Mutational analysis of a minibinder against Zymomonas FtsE

The site addressed on FtsE, a cell division ATP-binding protein from Zymomonas, mixes leucine, valine and phenylalanine side chains with several arginines and acidic residues. The chemical problem for a binder was to cover the nonpolar surface while accommodating the charges around it. All structures and binding effects below came from computational prediction, and none was measured.

Target sequence: MSAIVQFDHVHFAYNAGADILSDLNLTFEPGQFYFVTGASGAGKTSLLKMIYMALRPYRGSVRIFGEDVMTLPERYIPSLRQRIGIVFQDFRLVPELNVFDNIALPLRLDRRKENFIHSTVGRILVQIDLPDKAFHFPETLSGGEQQRIAIARALIRRPEILVADEPTGNIDDGLAASILHLLSALSKRGMTVIMATHDLHLLDRVPHAKHIRLGTKGNLESVALLDQWSPLK

Starting binder, 72 residues: MTEEELLSKFGEIFYMLQKNYGLTSKELKKLSEKEQREILEDIGKQKYGDDKEKRAEHRIVMEKFLEHIKQR

The two are predicted to dock like this:
């Protein structure tokens, strides 16, 4: 029942006087699948960035893994970030690196030994059905292959939270269903999955998921009326 | 430092920009040169802490990285 992510009275704006989030109160439970929806500009991406600690609110607090990230000394932030994986709509693979080296990036930043990296990347390549692609470069791959590699990179540290920002937005419907099945399976195995999307048809594919809707208003933003426990219908 | 080693270091910087700052290289280029250097120096701090030798090496990589993204 304890929250894995908690927003308390969060306010955020990119520009002074133009709040995107106003007095946001939200709680995310561990092991659940969440859809975060709302119009373009409603703050979905900003909310996700606060979860993976790439943005800070100007007021309120964010707790992640029970830690108040607004007051936590900076030296502790990297250990929290290691427990969060991120998947982007545009894959964001590094085109200068091959598949193996893209997937290995989080482990190299952790300064893991090369034999551990080699075995771990090899295993996840098999799991995503791309064992023969290790030395290929992103430009030679389909969008579906690139998204599987981005997911593998996000998962290789074995995170507790996976944040996905429009992960199906640049792939066809058949592959989108495959990605959703993978993300749903991860949540059923105990990972907390938080997925932003504008495509409400996807909600039907994960019927056990919880739905968070963000509302928008001009330069002054209101908190969405629904909390994380809102019924889908 | 070999070209392969340098590209690996660039990959680490690209990934940390995305993960820790939510920034692409295109978005980084839109910031002032002062802001760009502040972010890249902070990346070095996160990677290497107070290790003076590694931080000095990172600053060399930083300058090459900035040149690289201008051409990209």
């Amino acid at each position: 029942m304890s929250a894995i992510v908690q927003f308390d009275h969060v306010h955020f704006a990119y520009n002074a006087g133009a709040d995107i989030l106003s007095d946001l109160n939200l709680t995310f439970e561990p092991g659940q699948f969440y859809f975060v929806t709302g119009a373009s500009g409603a703050g979905k991406t900003s909310l996700l960035k606060m979860i993976y600690m790439a943005l800070r609110p100007y007021r309120g607090s964010v707790r992640i893994f029970g830690e108040d990230v607004m007051t936590l000394p900076e030296r502790y932030i990297p250990s929290l970030r290691q427990r969060i994986g991120i998947v982007f709509q545009d894959f964001r693979l590094v085109p200068e690196l091959n598949v193996f080296d893209n997937i290995a990036l989080p482990l190299r930043l952790d300064r893991r030994k090369e034999n551990f990296i080699h075995s771990t990347v090899g295993r996840i390549l098999v799991q995503i059905d791309l064992p023969d692609k290790a030395f290929h470069f992103p430009e030679t791959l389909s969008g579906g292959e690139q998204q599987r590699i981005a997911i593998a990179r996000a998962l290789i540290r074995r995170p507790e939270i996976l944040v996905a920002d429009e992960p199906t937005g640049n792939i066809d419907d058949g592959l989108a269903a495959s990605i959703l099945h993978l993300l749903s399976a991860l949540s059923k195995r105990g990972m907390t999955v938080i997925m932003a999307t504008h495509d409400l048809h996807l909600l039907d594919r994960v019927p056990h998921a919880k739905h968070i809707r963000l509302g928008t208003k001009g330069n002054l933003e209101s908190v969405a009326l629904l909390d994380q426990w809102s019924p889908l219908k | 430092m070999t070209e392969e080693e340098l590209l690996s270091k660039f990959g680490e910087i690209f990934y940390m920009l995305q993960k820790n700052y939510g920034l692409t290289s295109k978005e980084l280029k839109k910031l002032s040169e002062k802001e760009q250097r502040e972010i890249l120096e902070d990346i070095g701090k996160q990677k290497y802490g107070d290790d003076k030798e590694k931080r000095a090496e990172h600053r060399i990589v930083m300058e090459k990285f900035l040149e690289h993204i201008k051409q990209r």

At each step, a script mutated the best design so far, called the reference, and the variant was compared with it.

Step 1. The mutation p.Thr24Asn changed a binder loop residue that lay against target Arg92. The predicted effect was positive, and the variant became the reference. Asn24 only grazed target Asp90 and Arg92, while binder Gln18 gained a hydrogen bond to target Arg153. An amide may suit this charged edge better than a branched threonine, although such light contacts did not establish the cause.

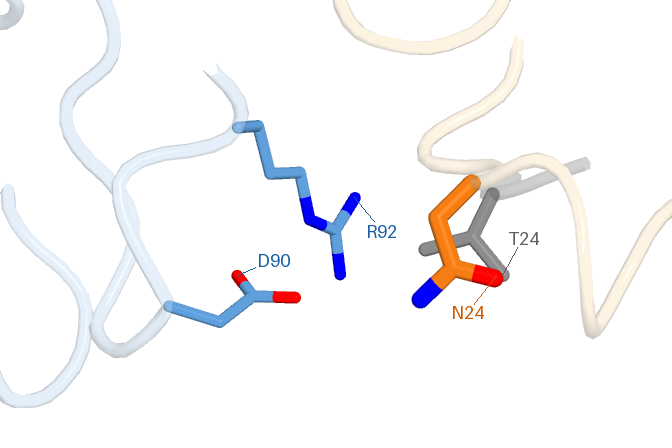
The p.Thr24Asn site with target Asp90 and Arg92; in close-ups, the old side chain is gray, the new one orange and target residues blue. Only one of the repeated predictions is pictured each time, with dashes for its possible hydrogen bonds; a bond that most other predictions lack is treated as absent in the text.

Step 2. In helix 1 of the binder, p.Gln18Trp replaced a glutamine that contacted target Phe88 and Arg92 and hydrogen-bonded to Arg153 and the Arg92 backbone. The mutation was expected to reduce affinity sharply and was discarded. No reliable binding arrangement emerged, suggesting that the indole was too large for this space.

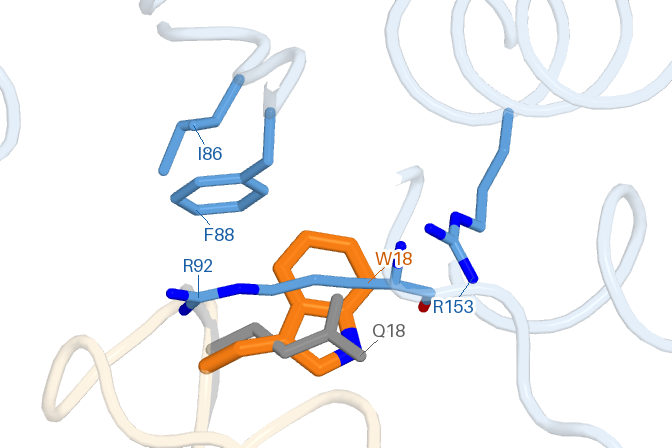
The p.Gln18Trp site with target Ile86, Phe88, Arg92 and Arg153.

Step 3. With p.Gln18Ala, the same glutamine, bordered by target Phe88, Arg92 and Arg153, was shortened to a methyl group. This was expected to enhance affinity, and the variant became the reference. Ala18 kept the contact with Phe88 but neither hydrogen bond. Together with the tryptophan result, this implied a tight space in which an easy nonpolar fit was worth more than those bonds.

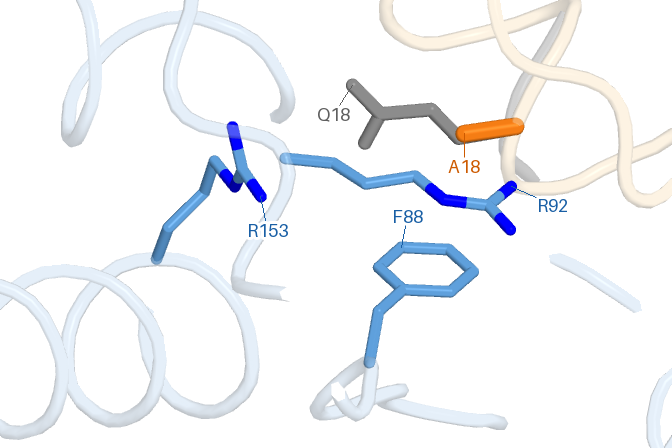
The p.Gln18Ala site with target Phe88, Arg92 and Arg153.

Step 4. The pair p.Glu12Asp/p.Ala18Arg altered helix 1 residues that rested on target Leu109 and Phe88, respectively. Its predicted effect was strongly negative, and neither mutation was kept. The binder could not be placed with confidence. Arginine may have crowded position 18 and repelled target Arg92 and Arg153, or aspartate may have had too little reach, but their effects could not be separated.

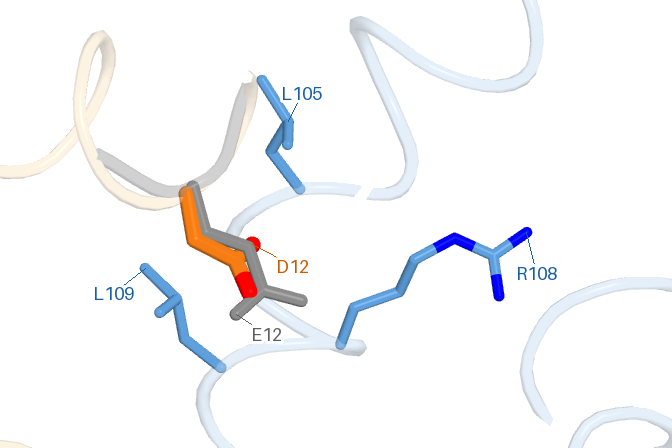
The p.Glu12Asp site with target Leu105, Arg108 and Leu109, with the variant superimposed on the earlier design's pose.

Step 5. Near the end of helix 1, p.Asn20Tyr replaced a binder residue in contact with target Arg81. A large reduction in affinity was expected, so Asn20 stayed. The tyrosine still met Arg81, as binder Lys19 now did, but binder Gln46 lost its hydrogen bond to that arginine. The ring may have disturbed the polar arrangement there, although these modest changes hardly explained the size of the effect.

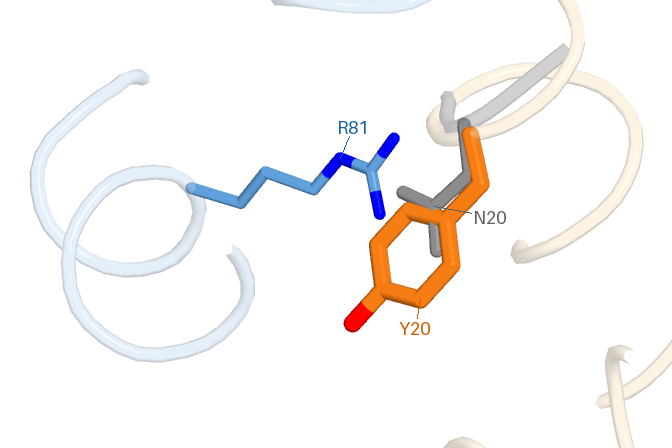
The p.Asn20Tyr site with target Arg81.

Step 6. The mutation p.Tyr15His changed the helix 1 residue seated among target Leu105, Pro106, Leu109 and Arg153. The predicted effect was essentially neutral, and the reference was unchanged. His15 kept these neighbors except Pro106, and binder Lys19 again came against target Arg81. A smaller aromatic ring apparently covered enough of this largely nonpolar patch.

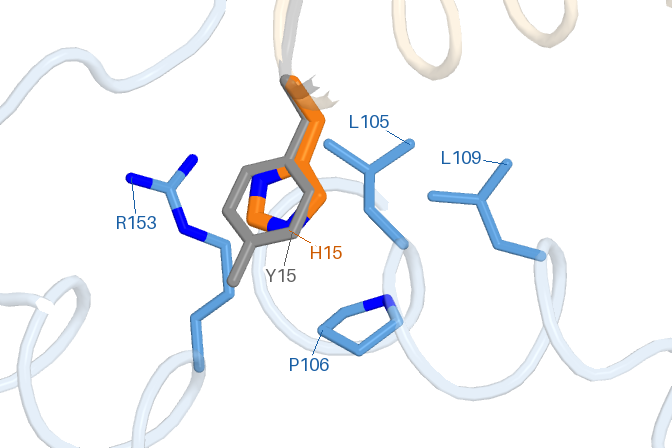
The p.Tyr15His site with target Leu105, Pro106, Leu109 and Arg153.

Step 7. On its own, p.Glu12Arg reversed the charge of the binder residue lying on target Leu109. The predicted effect was strongly negative, and Glu12 was retained. Arg12 still contacted Leu109, so the contacts alone gave no explanation. Repulsion from the neighboring target Arg108 was a plausible cause.

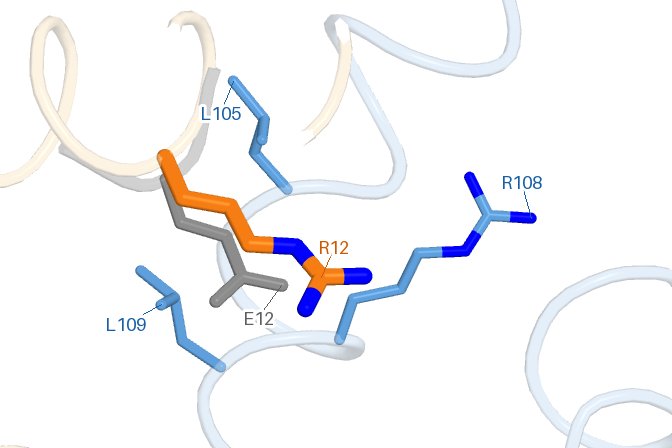
The p.Glu12Arg site with target Leu105, Arg108 and Leu109.

Step 8. At the end of helix 1, p.Tyr21Gln removed a binder ring that only brushed target Ala54. The mutation was expected to reduce affinity and was not adopted. Gln21 had no consistent contact with the target, and the binder took a different pose. The tyrosine may therefore have helped to shape or orient the binder, despite its slight direct contact.

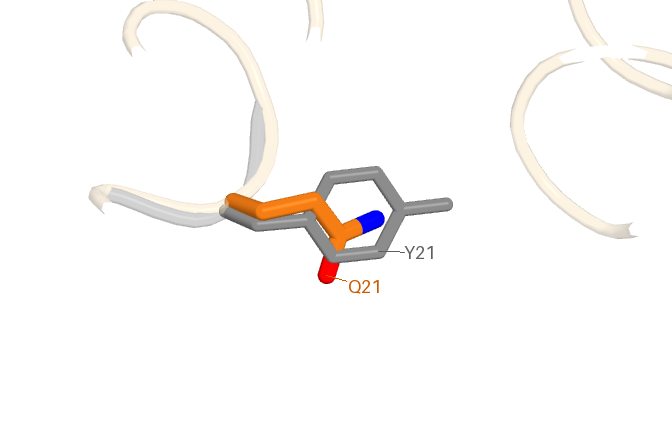
The p.Tyr21Gln site, with the old binder superimposed on the new pose and no target residue near enough to draw.

Step 9. The mutation p.Met16Phe exchanged another helix 1 residue that leaned on target Leu109. Affinity was expected to fall steeply, and the methionine was kept. The variant yielded no trustworthy model of the complex. Both side chains are hydrophobic, so shape was the likelier cause: methionine can bend around a leucine where a rigid ring may not fit.

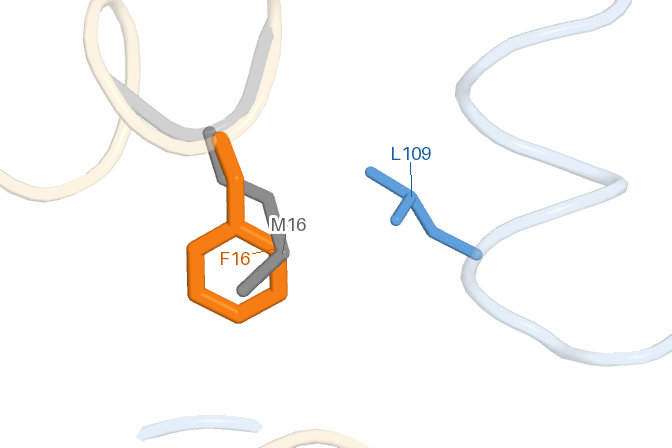
The p.Met16Phe site with target Leu109.

Step 10. With p.Gly11Met, a side chain was added where helix 1 of the binder lightly touched target Val94, Leu97 and Leu105. The predicted effect was strongly negative, leaving the reference as it was. The position of the binder became uncertain. Although these nonpolar neighbors suited methionine chemically, the helix probably passed too close to leave room for it.

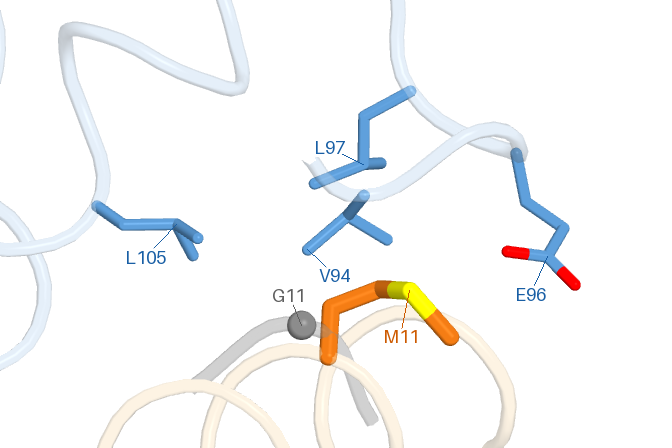
The p.Gly11Met site with target Val94, Glu96, Leu97 and Leu105.

Step 11. The mutation p.Gly11Tyr put an aromatic ring at the same point of faint contact with target Val94, Leu97 and Leu105. It was expected to reduce affinity greatly and was set aside. Tyr11 engaged target Val94, Glu96 and Leu97, and binder Gln46 reached target Pro78. However, binder Leu7 parted from target Glu96, binder Phe14 parted from target Val94, and binder Lys47 lost its backbone hydrogen bond to target Arg111. The ring seemed to make its own contacts by displacing others, again suggesting a lack of room.

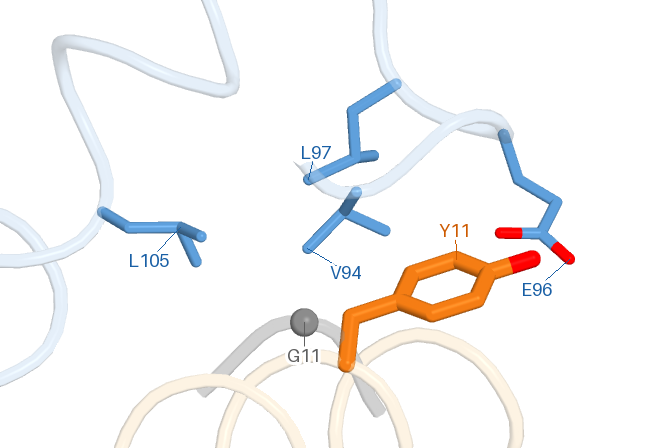
The p.Gly11Tyr site with target Val94, Glu96, Leu97 and Leu105.

Step 12. The pair p.Leu7Ile/p.Phe14Gln changed helix 1 residues that contacted target Glu96 and Val94, respectively. The predicted effect was positive, and both mutations entered the reference. Each position kept its partner, and Gln14 added a hydrogen bond to Glu96. Target Arg92 gained contacts with binder Ala18 and Asn24 and a backbone hydrogen bond from binder Gly22, while binder Arg72 left target Pro95. Glutamine plausibly suited a spot where nonpolar surface adjoins a carboxylate, but neither mutation was tested alone.

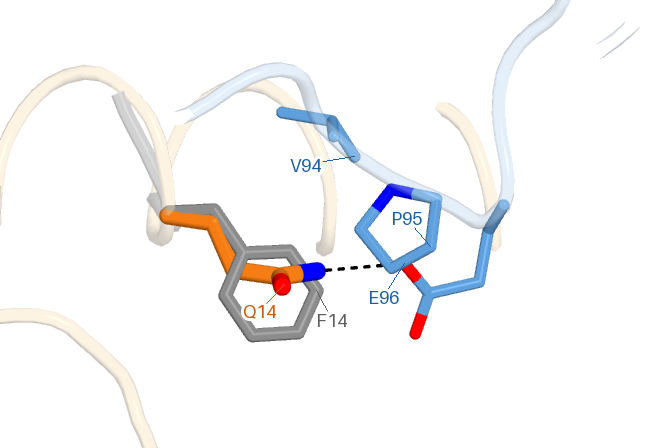
The p.Phe14Gln site with target Val94, Pro95 and Glu96.

Step 13. In p.Glu12Pro/p.Ala18Lys, the binder residues replaced were the glutamate on target Leu109 and the alanine against target Phe88 and Arg92. A large loss of affinity was expected, and both mutations were dropped. No dependable pose was obtained. Proline could have distorted helix 1, and lysine could have brought bulk and positive charge too close to Arg92; either might have sufficed.

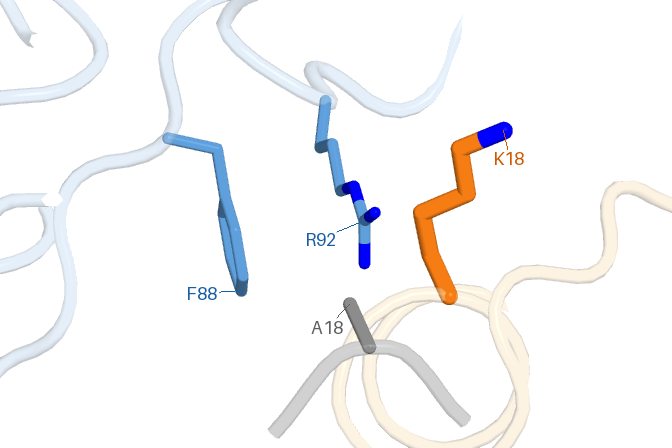
The p.Ala18Lys site with target Phe88 and Arg92.

Step 14. The mutation p.Tyr21Lys returned to the binder tyrosine that skimmed target Ala54. Its predicted effect was negative, so Tyr21 remained. Lysine kept that marginal contact, but binder Asn24 drew away from target Arg92. As with glutamine, a flexible polar side chain may have supported the adjoining loop less well than the ring.

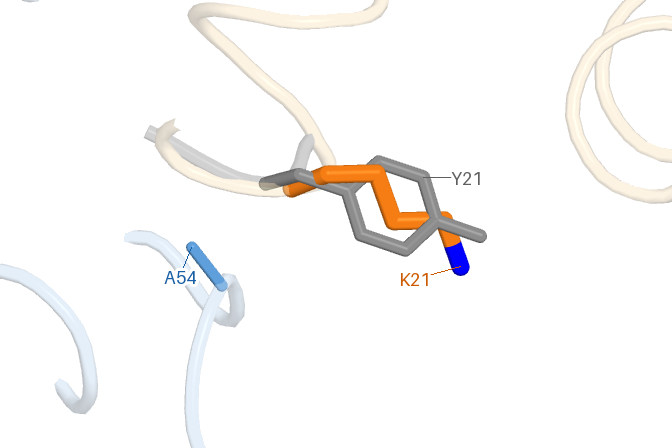
The p.Tyr21Lys site with target Ala54.

Step 15. The pair p.Leu23Phe/p.His68Tyr altered a binder loop leucine that just reached target Arg92 and a helix 4 histidine that lay against target Glu96 and hydrogen-bonded to it. The combination was expected to reduce affinity and was not carried forward. Both new residues preserved those interactions, but Arg92 lost its contact with binder Asn24 and its salt bridge with binder Glu27. Phe23 may have shifted the loop, although a contribution from Tyr68 could not be excluded.

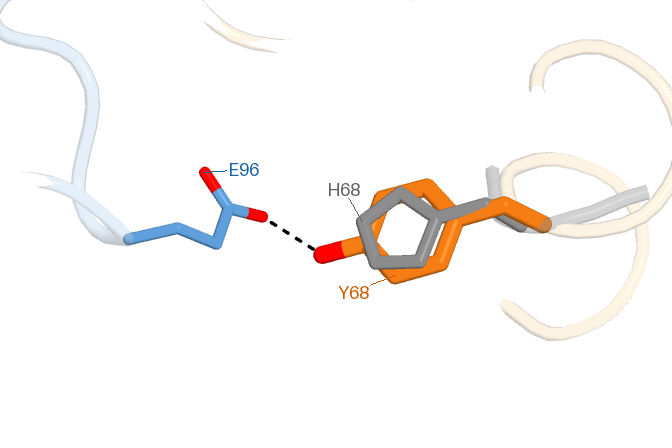
The p.His68Tyr site with target Glu96.

The best design was that of step 12, carrying p.Leu7Ile/p.Phe14Gln/p.Gln18Ala/p.Thr24Asn. Its interface was modelled with confidence, and its predicted effect relative to the start was strongly positive.

Final binder: MTEEELISKFGEIQYMLAKNYGLNSKELKKLSEKEQREILEDIGKQKYGDDKEKRAEHRIVMEKFLEHIKQR

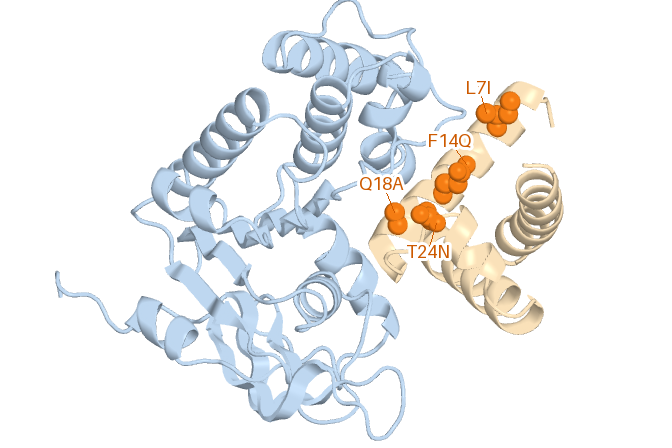
The final complex, with the target pale blue, the binder pale orange and side chains that differ from the start as orange spheres.

Overall, the predictions favored a closely fitting helix 1 as the center of the interface. Within it, they favored glycine at binder position 11, facing target Val94, Leu97 and Leu105, and alanine at 18, facing target Phe88 and Arg92. Target Leu109 was covered by an acidic Glu12, a flexible Met16 and a ring at 15, where tyrosine and histidine performed similarly. Asparagine was preferred at 20 and tyrosine at 21.

Around this center, the favored design met the target's charges with polar partners. Target Glu96 was engaged by binder Gln14, His68 and Arg72, with Ile7 alongside, and target Arg92 by binder Asn24, Glu27 and the Gly22 backbone. Binder Lys19 hydrogen-bonded to the target backbone at Arg81 and Ile84, and binder Lys45 paired with target Glu74, although neither lysine was varied. The predictions argued against bulk at binder positions 11 and 18, large rings at 16 and 20, arginine at 12, flexible polar residues at 21, and changes that loosened the contacts around target Arg92.